# Side-chain substitutions in a nanobody designed against an AIG2-like domain protein

Target, a gamma-glutamylcyclotransferase AIG2-like domain-containing protein: MSSSGARHELLFSYGTLQLERVQLESFGRLLEGEEDAMPGFRRTMVEITDPEVLRKSGERFHPIVAPSGDPADEVAGKVFQVTAAELAAADLYEVADYKRVAVRLKSGKQAWVYIRA

Starting binder, a 125-residue nanobody (VHH): QVQLQESGGGLVQAGGSLRLSCAASGHTSSIYLMGWFRQAPGKEREFVGAILWDDGSTSYADSVKDRFTISRDNAKNTVYLEMNNLKPEDTAVYYCAALSVPGTVAELLRYAEYWGQGTQVTVSS

The site combined the target's loop residues Tyr14, Gly15 and Leu19, helical residues including Thr16, Arg21, Val22, Glu25 and Tyr93, and strand residues Arg43 and Met45. The starting nanobody engaged it mainly through its third complementarity-determining region (CDR3), with one contact from CDR2. Residues were numbered sequentially along each chain, without an antibody numbering scheme.

All structures and outcomes described here were computed, and none was measured. Each trial altered the current lead, initially the starting nanobody, and was compared with it.

Trial 1. Changing proline 102 to glutamate in CDR3 left the score essentially level, so the current lead was kept. Proline had rested against the target's Tyr14, Gly15 and Arg43. Glutamate packed against target Tyr14 and Val65, formed a salt bridge with Arg43 and made backbone hydrogen bonds with Tyr14 and Thr16. Binder Ser59 also bonded to the backbone of target Phe61. The cost of stripping water from a charged group may have offset these gains.

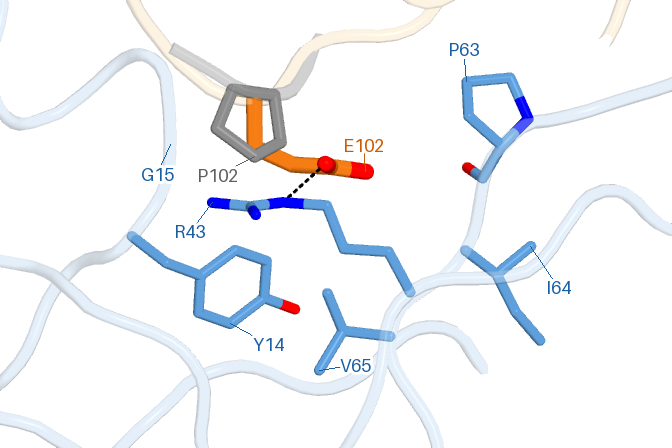
Proline 102 to glutamate, with the old side chain in gray, the new one in orange, and target residues including Tyr14, Arg43 and Val65 in blue. In every panel, a dashed line is a polar contact in that particular model; the text counts only contacts that most of the models share.

Trial 2. With glutamate 113 changed to glutamine in CDR3, the nanobody was about as likely to bind, by the model, and the substitution was not adopted. Both side chains lay against target Leu19, suggesting that this contact did not depend on charge.

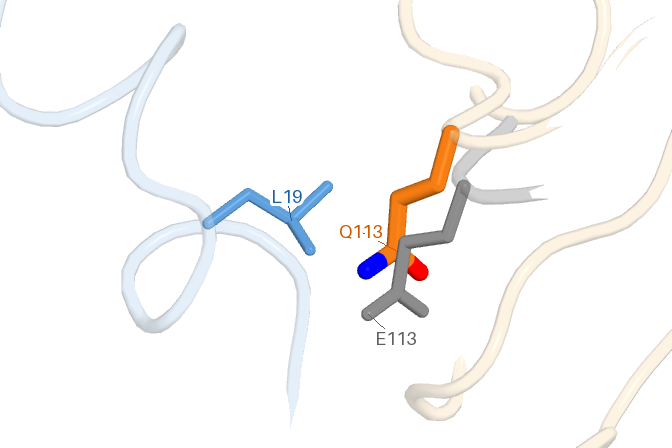
Glutamate 113 to glutamine, beside target Leu19.

Trial 3. Substitution of valine 101 to phenylalanine in CDR3 was far inferior by the score and was discarded. Valine had fitted against the target's Gly15, Thr16 and Leu19, whereas the variant could not be placed reliably on the target. An aromatic ring was probably too large for this spot.

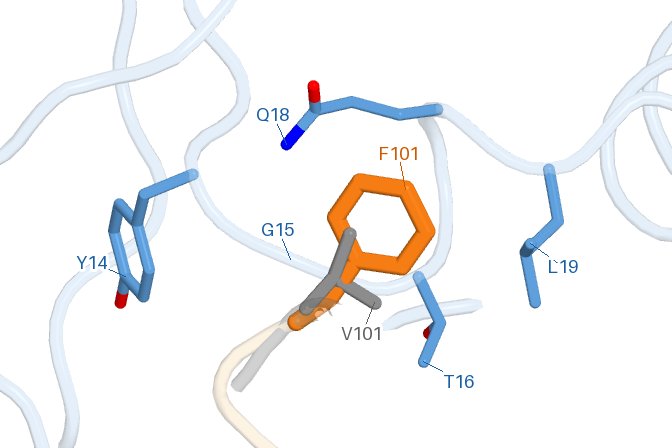
Valine 101 to phenylalanine, with target Gly15, Thr16, Gln18 and Leu19.

Trial 4. Changing glycine 103 to valine, also in CDR3, made binding much less likely, by the model, and the current lead stood. Glycine had only grazed target Thr16 and Pro63, yet with valine no dependable binding arrangement emerged. The loop may have needed the backbone freedom of glycine, or lacked room for a branched side chain.

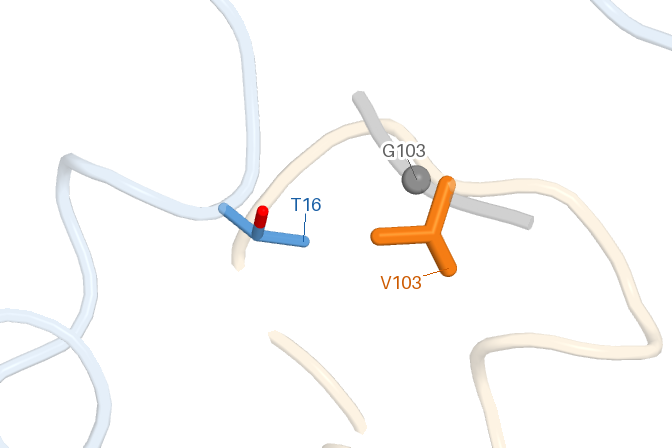
Glycine 103 to valine, near target Thr16.

Trial 5. Tyrosine 32 to isoleucine in CDR1, combined with valine 101 to aspartate, gave a much inferior design by the score, which was dropped. Tyrosine had made marginal contact with target Arg43 and Pro63, and valine had sat against Gly15, Thr16 and Leu19. The variant's position on the target was uncertain. A charge beside the nonpolar Leu19 was a plausible cause, but the two effects could not be separated.

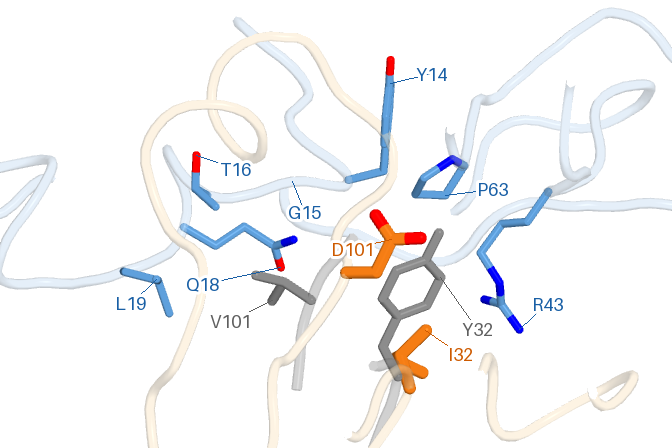
Tyrosine 32 to isoleucine and valine 101 to aspartate, laid onto the earlier design's pose, with target Gly15, Thr16, Leu19, Arg43 and Pro63.

Trial 6. Substitution of proline 102 to phenylalanine was superior by the score, and the variant became the current lead. The ring kept proline's contacts with target Tyr14 and Arg43, gave up Gly15, and reached Pro63, Ile64 and Val65. It apparently covered a largely hydrophobic patch that proline had been too short to fill.

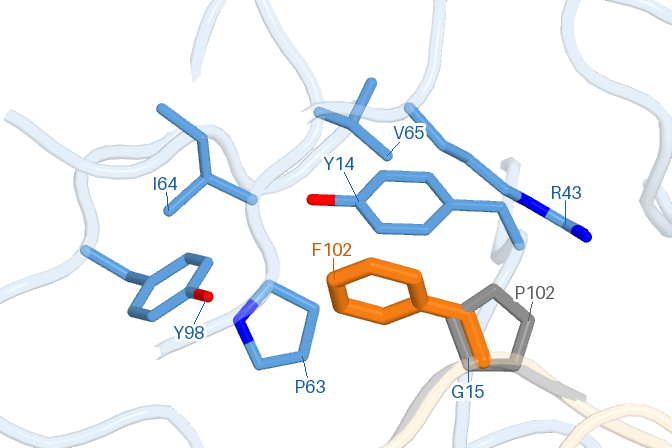
Proline 102 to phenylalanine, among target Tyr14, Arg43, Pro63, Ile64 and Val65.

Trial 7. Phenylalanine 102 to glycine and tyrosine 111 to arginine, both in CDR3, left the nanobody far less likely to bind, by the model, and neither was retained. Phenylalanine had covered the patch just described, while tyrosine had packed against target Arg21, Val22 and Tyr93 and hydrogen-bonded to Glu25. No convincing complex was predicted, perhaps because two aromatic anchors were removed at once.

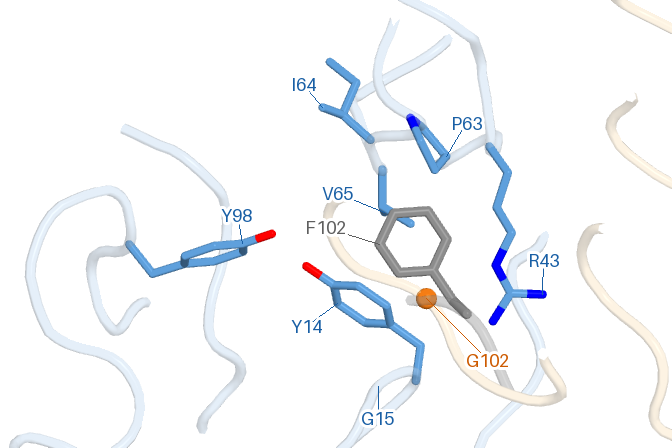
Phenylalanine 102 to glycine, with target Tyr14, Arg43, Pro63, Ile64 and Val65.

Trial 8. The score hardly moved on changing serine 57 to valine in CDR2, so serine stayed. It had made no persistent contact, whereas valine touched target Met45. This nonpolar pairing was chemically reasonable but seemingly too minor to matter.

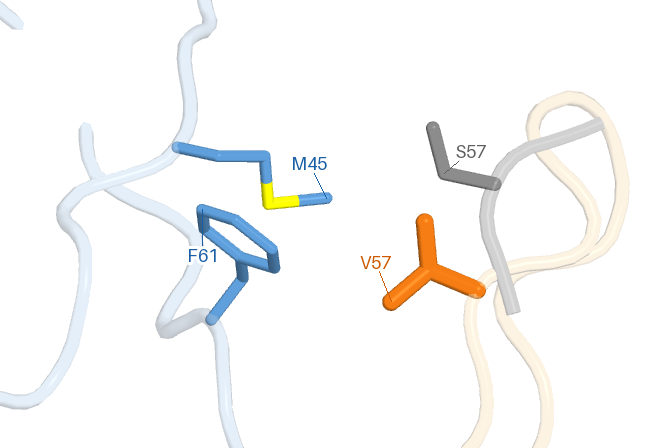
Serine 57 to valine, near target Met45 and Phe61.

Trial 9. Changing phenylalanine 102 to alanine produced an inferior design by the score, and it was set aside. Alanine touched target Tyr14 and made a backbone hydrogen bond with it, but lost the contacts with Arg43, Pro63, Ile64 and Val65. This supported the inference that the ring contributed by filling the patch.

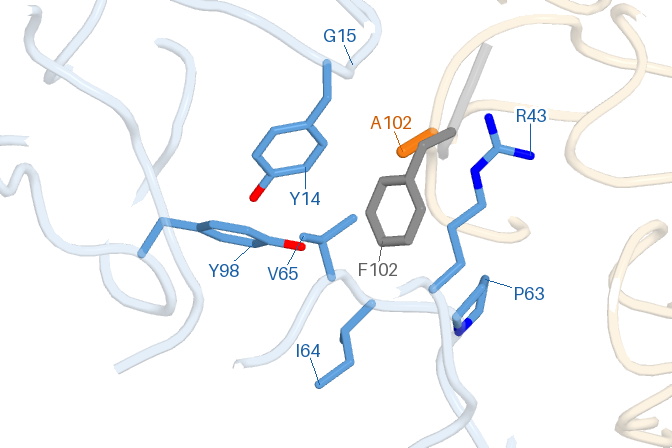
Phenylalanine 102 to alanine, with target Tyr14, Arg43, Pro63, Ile64 and Val65.

Trial 10. With leucine 52 changed to tyrosine in CDR2, the nanobody was more likely to bind, by the model, and it replaced the current lead. Leucine had touched only target Met45. Tyrosine added packing against Arg43 and Pro63 and a hydrogen bond to Glu59. Binder Asp54 and Asp55 formed salt bridges with target Arg43, with Asp54 also packing against it, although binder Tyr111 lost its bond to target Glu25. A broad ring with a polar tip probably suited this mixed surface and helped seat CDR2.

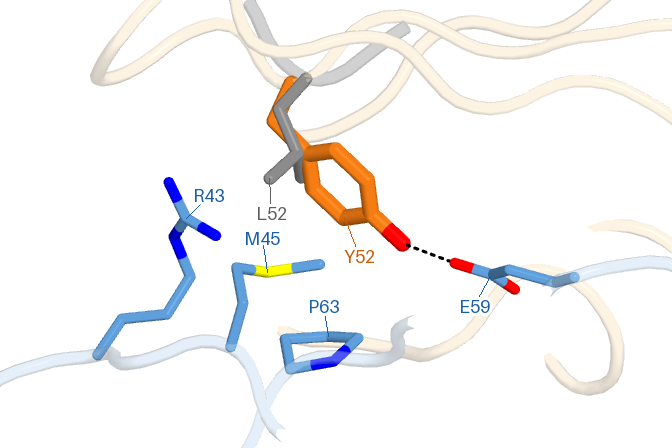
Leucine 52 to tyrosine, with target Arg43, Met45, Glu59 and Pro63.

Trial 11. The pairing of phenylalanine 102 to tryptophan with tyrosine 111 to isoleucine was greatly inferior by the score and was not kept. Tryptophan preserved all of phenylalanine's contacts, including a backbone hydrogen bond with target Tyr14. Isoleucine touched target Thr16 in place of tyrosine's partners, Val22 and Tyr93. Contacts also disappeared between binder Asp54, Thr104 and Arg110 and target Arg43 (packing), Pro63 and Arg21, respectively. Either the missing tyrosine or the bulkier tryptophan could have unsettled the interface.

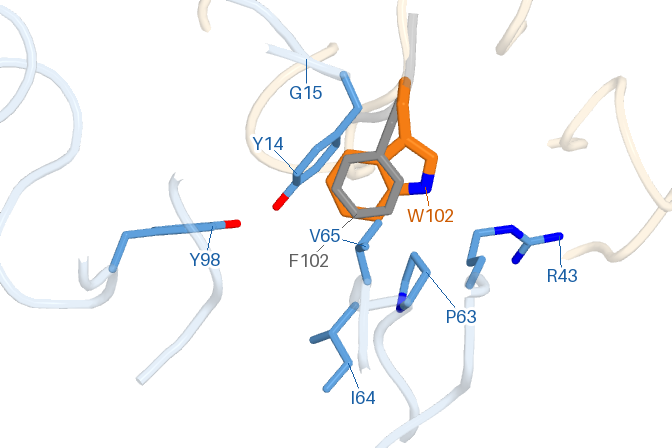
Phenylalanine 102 to tryptophan, among target Tyr14, Arg43, Pro63, Ile64 and Val65.

Trial 12. Valine 101 to tyrosine, together with phenylalanine 102 to glutamate, made binding far less likely, by the model, and both were discarded. Tyrosine kept valine's contacts with target Gly15, Gln18 and Leu19 but lost Thr16. Glutamate touched only target Tyr14 and Arg43, without the backbone hydrogen bond, and binder Asp54 no longer packed against Arg43. Crowding at 101 and an uncovered patch at 102 may both have contributed.

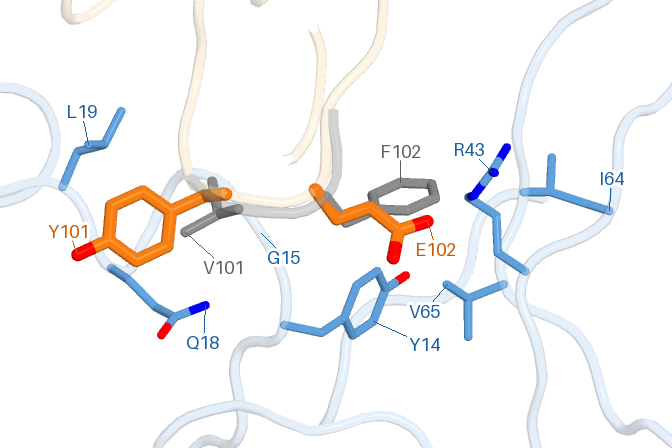
Valine 101 to tyrosine and phenylalanine 102 to glutamate, with target Tyr14, Gly15, Leu19, Arg43 and Val65.

Trial 13. Aspartate 55 to tryptophan in CDR2, with valine 105 to arginine in CDR3, was roughly equivalent by the score, leaving the current lead in place. Tryptophan exchanged a salt bridge with target Arg43 for packing against Arg43, Thr44, Met45 and Pro63. Valine had touched target Glu59, whereas arginine packed against and hydrogen-bonded to both Gly58 and Glu59. Binder Tyr111 regained its bond to target Glu25, and binder Tyr52 gained packing against Glu59. However, binder Tyr52 and Asp54 stopped packing against target Arg43, as did binder Ser59 against Glu59. Gains and losses appeared to cancel.

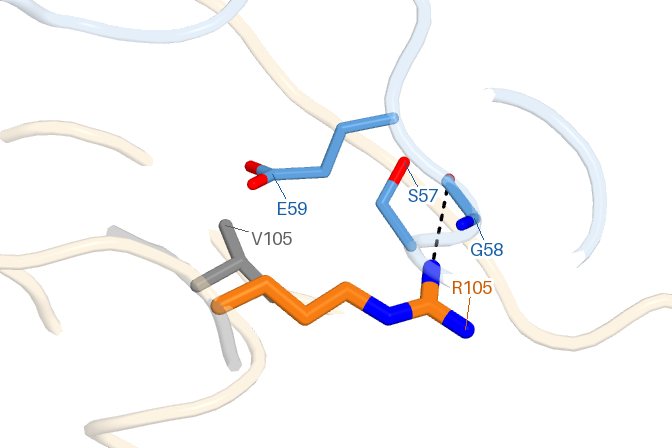
Valine 105 to arginine, beside target Ser57, Gly58 and Glu59.

Trial 14. Threonine 104 to aspartate and valine 105 to alanine, both in CDR3, yielded a superior design by the score, which became the current lead. Their partners were unchanged: target His62 and Pro63 for position 104, and Glu59 for 105. Binder Ser57 gained a hydrogen bond to target Arg43, and binder Ser59 traded packing against target Glu59 for a hydrogen bond. Binder Tyr52 lost its bond to Glu59, binder Asp54 lost its packing against Arg43, and binder Lys65 approached the like-charged target Arg60. These mixed changes did not clearly explain the gain, and neither substitution could be credited alone.

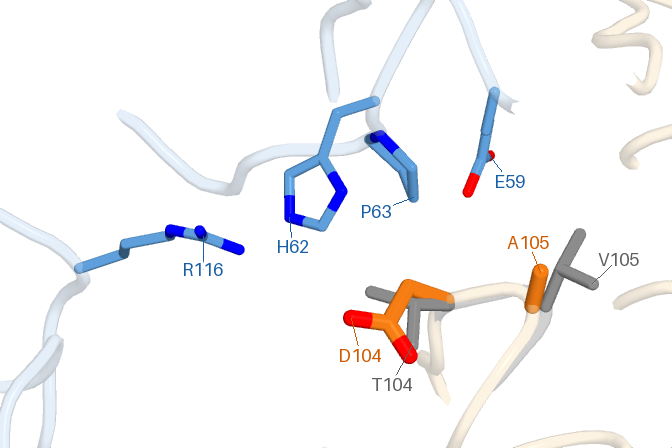
Threonine 104 to aspartate and valine 105 to alanine, with target Glu59, His62, Pro63 and Arg116.

Trial 15. After aspartate 104 was changed to leucine, the nanobody was much less likely to bind, by the model, and aspartate was retained. Leucine touched target Tyr98 instead of His62 and Pro63. Binder Ser57 lost its bond to target Arg43. In the binder's framework, Phe47 lost contact with target Glu59, and Asp62 lost a salt bridge with target Arg60. The larger, nonpolar side chain may have shifted the nanobody on the site.

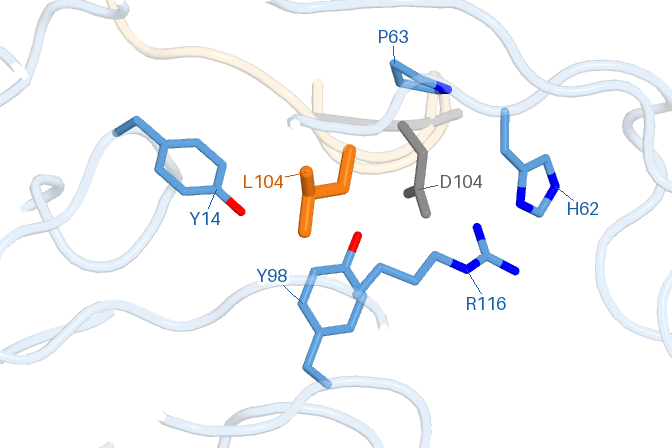
Aspartate 104 to leucine, with target His62, Pro63 and Tyr98.

The best design overall came from trial 14 and carried four substitutions: leucine 52 to tyrosine, proline 102 to phenylalanine, threonine 104 to aspartate and valine 105 to alanine. It was far superior to the starting nanobody by the score, and its interface was predicted with confidence.

Final binder: QVQLQESGGGLVQAGGSLRLSCAASGHTSSIYLMGWFRQAPGKEREFVGAIYWDDGSTSYADSVKDRFTISRDNAKNTVYLEMNNLKPEDTAVYYCAALSVFGDAAELLRYAEYWGQGTQVTVSS

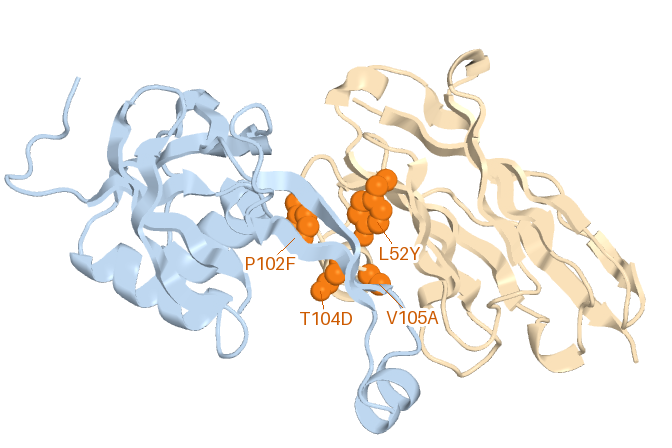
The whole final complex, with the target in pale blue, the binder in pale orange and the side chains that differ from the start as orange spheres.

For this target, the predictions favored an interface carried by CDR3 and supported by CDR2. Binder position 102 was best served by phenylalanine, covering target Tyr14, Arg43 and Pro63 to Val65. Its neighbors were best kept compact, with valine at 101 against target Gly15, Thr16 and Leu19, glycine at 103, and a short polar residue at 104 beside target His62 and Pro63, where aspartate was favored in combination with alanine at 105. Position 52 favored tyrosine across target Arg43, Met45 and Pro63, with binder Asp54 and Asp55 pairing with the arginine. Binder Tyr111, against the target's Val22 and Tyr93, appeared worth keeping, although it was never changed alone. The predictions argued against bulk at 101 or 103, leucine at 104 and a small side chain at 102, and showed little benefit from valine at 57 or from removing the charge at 113.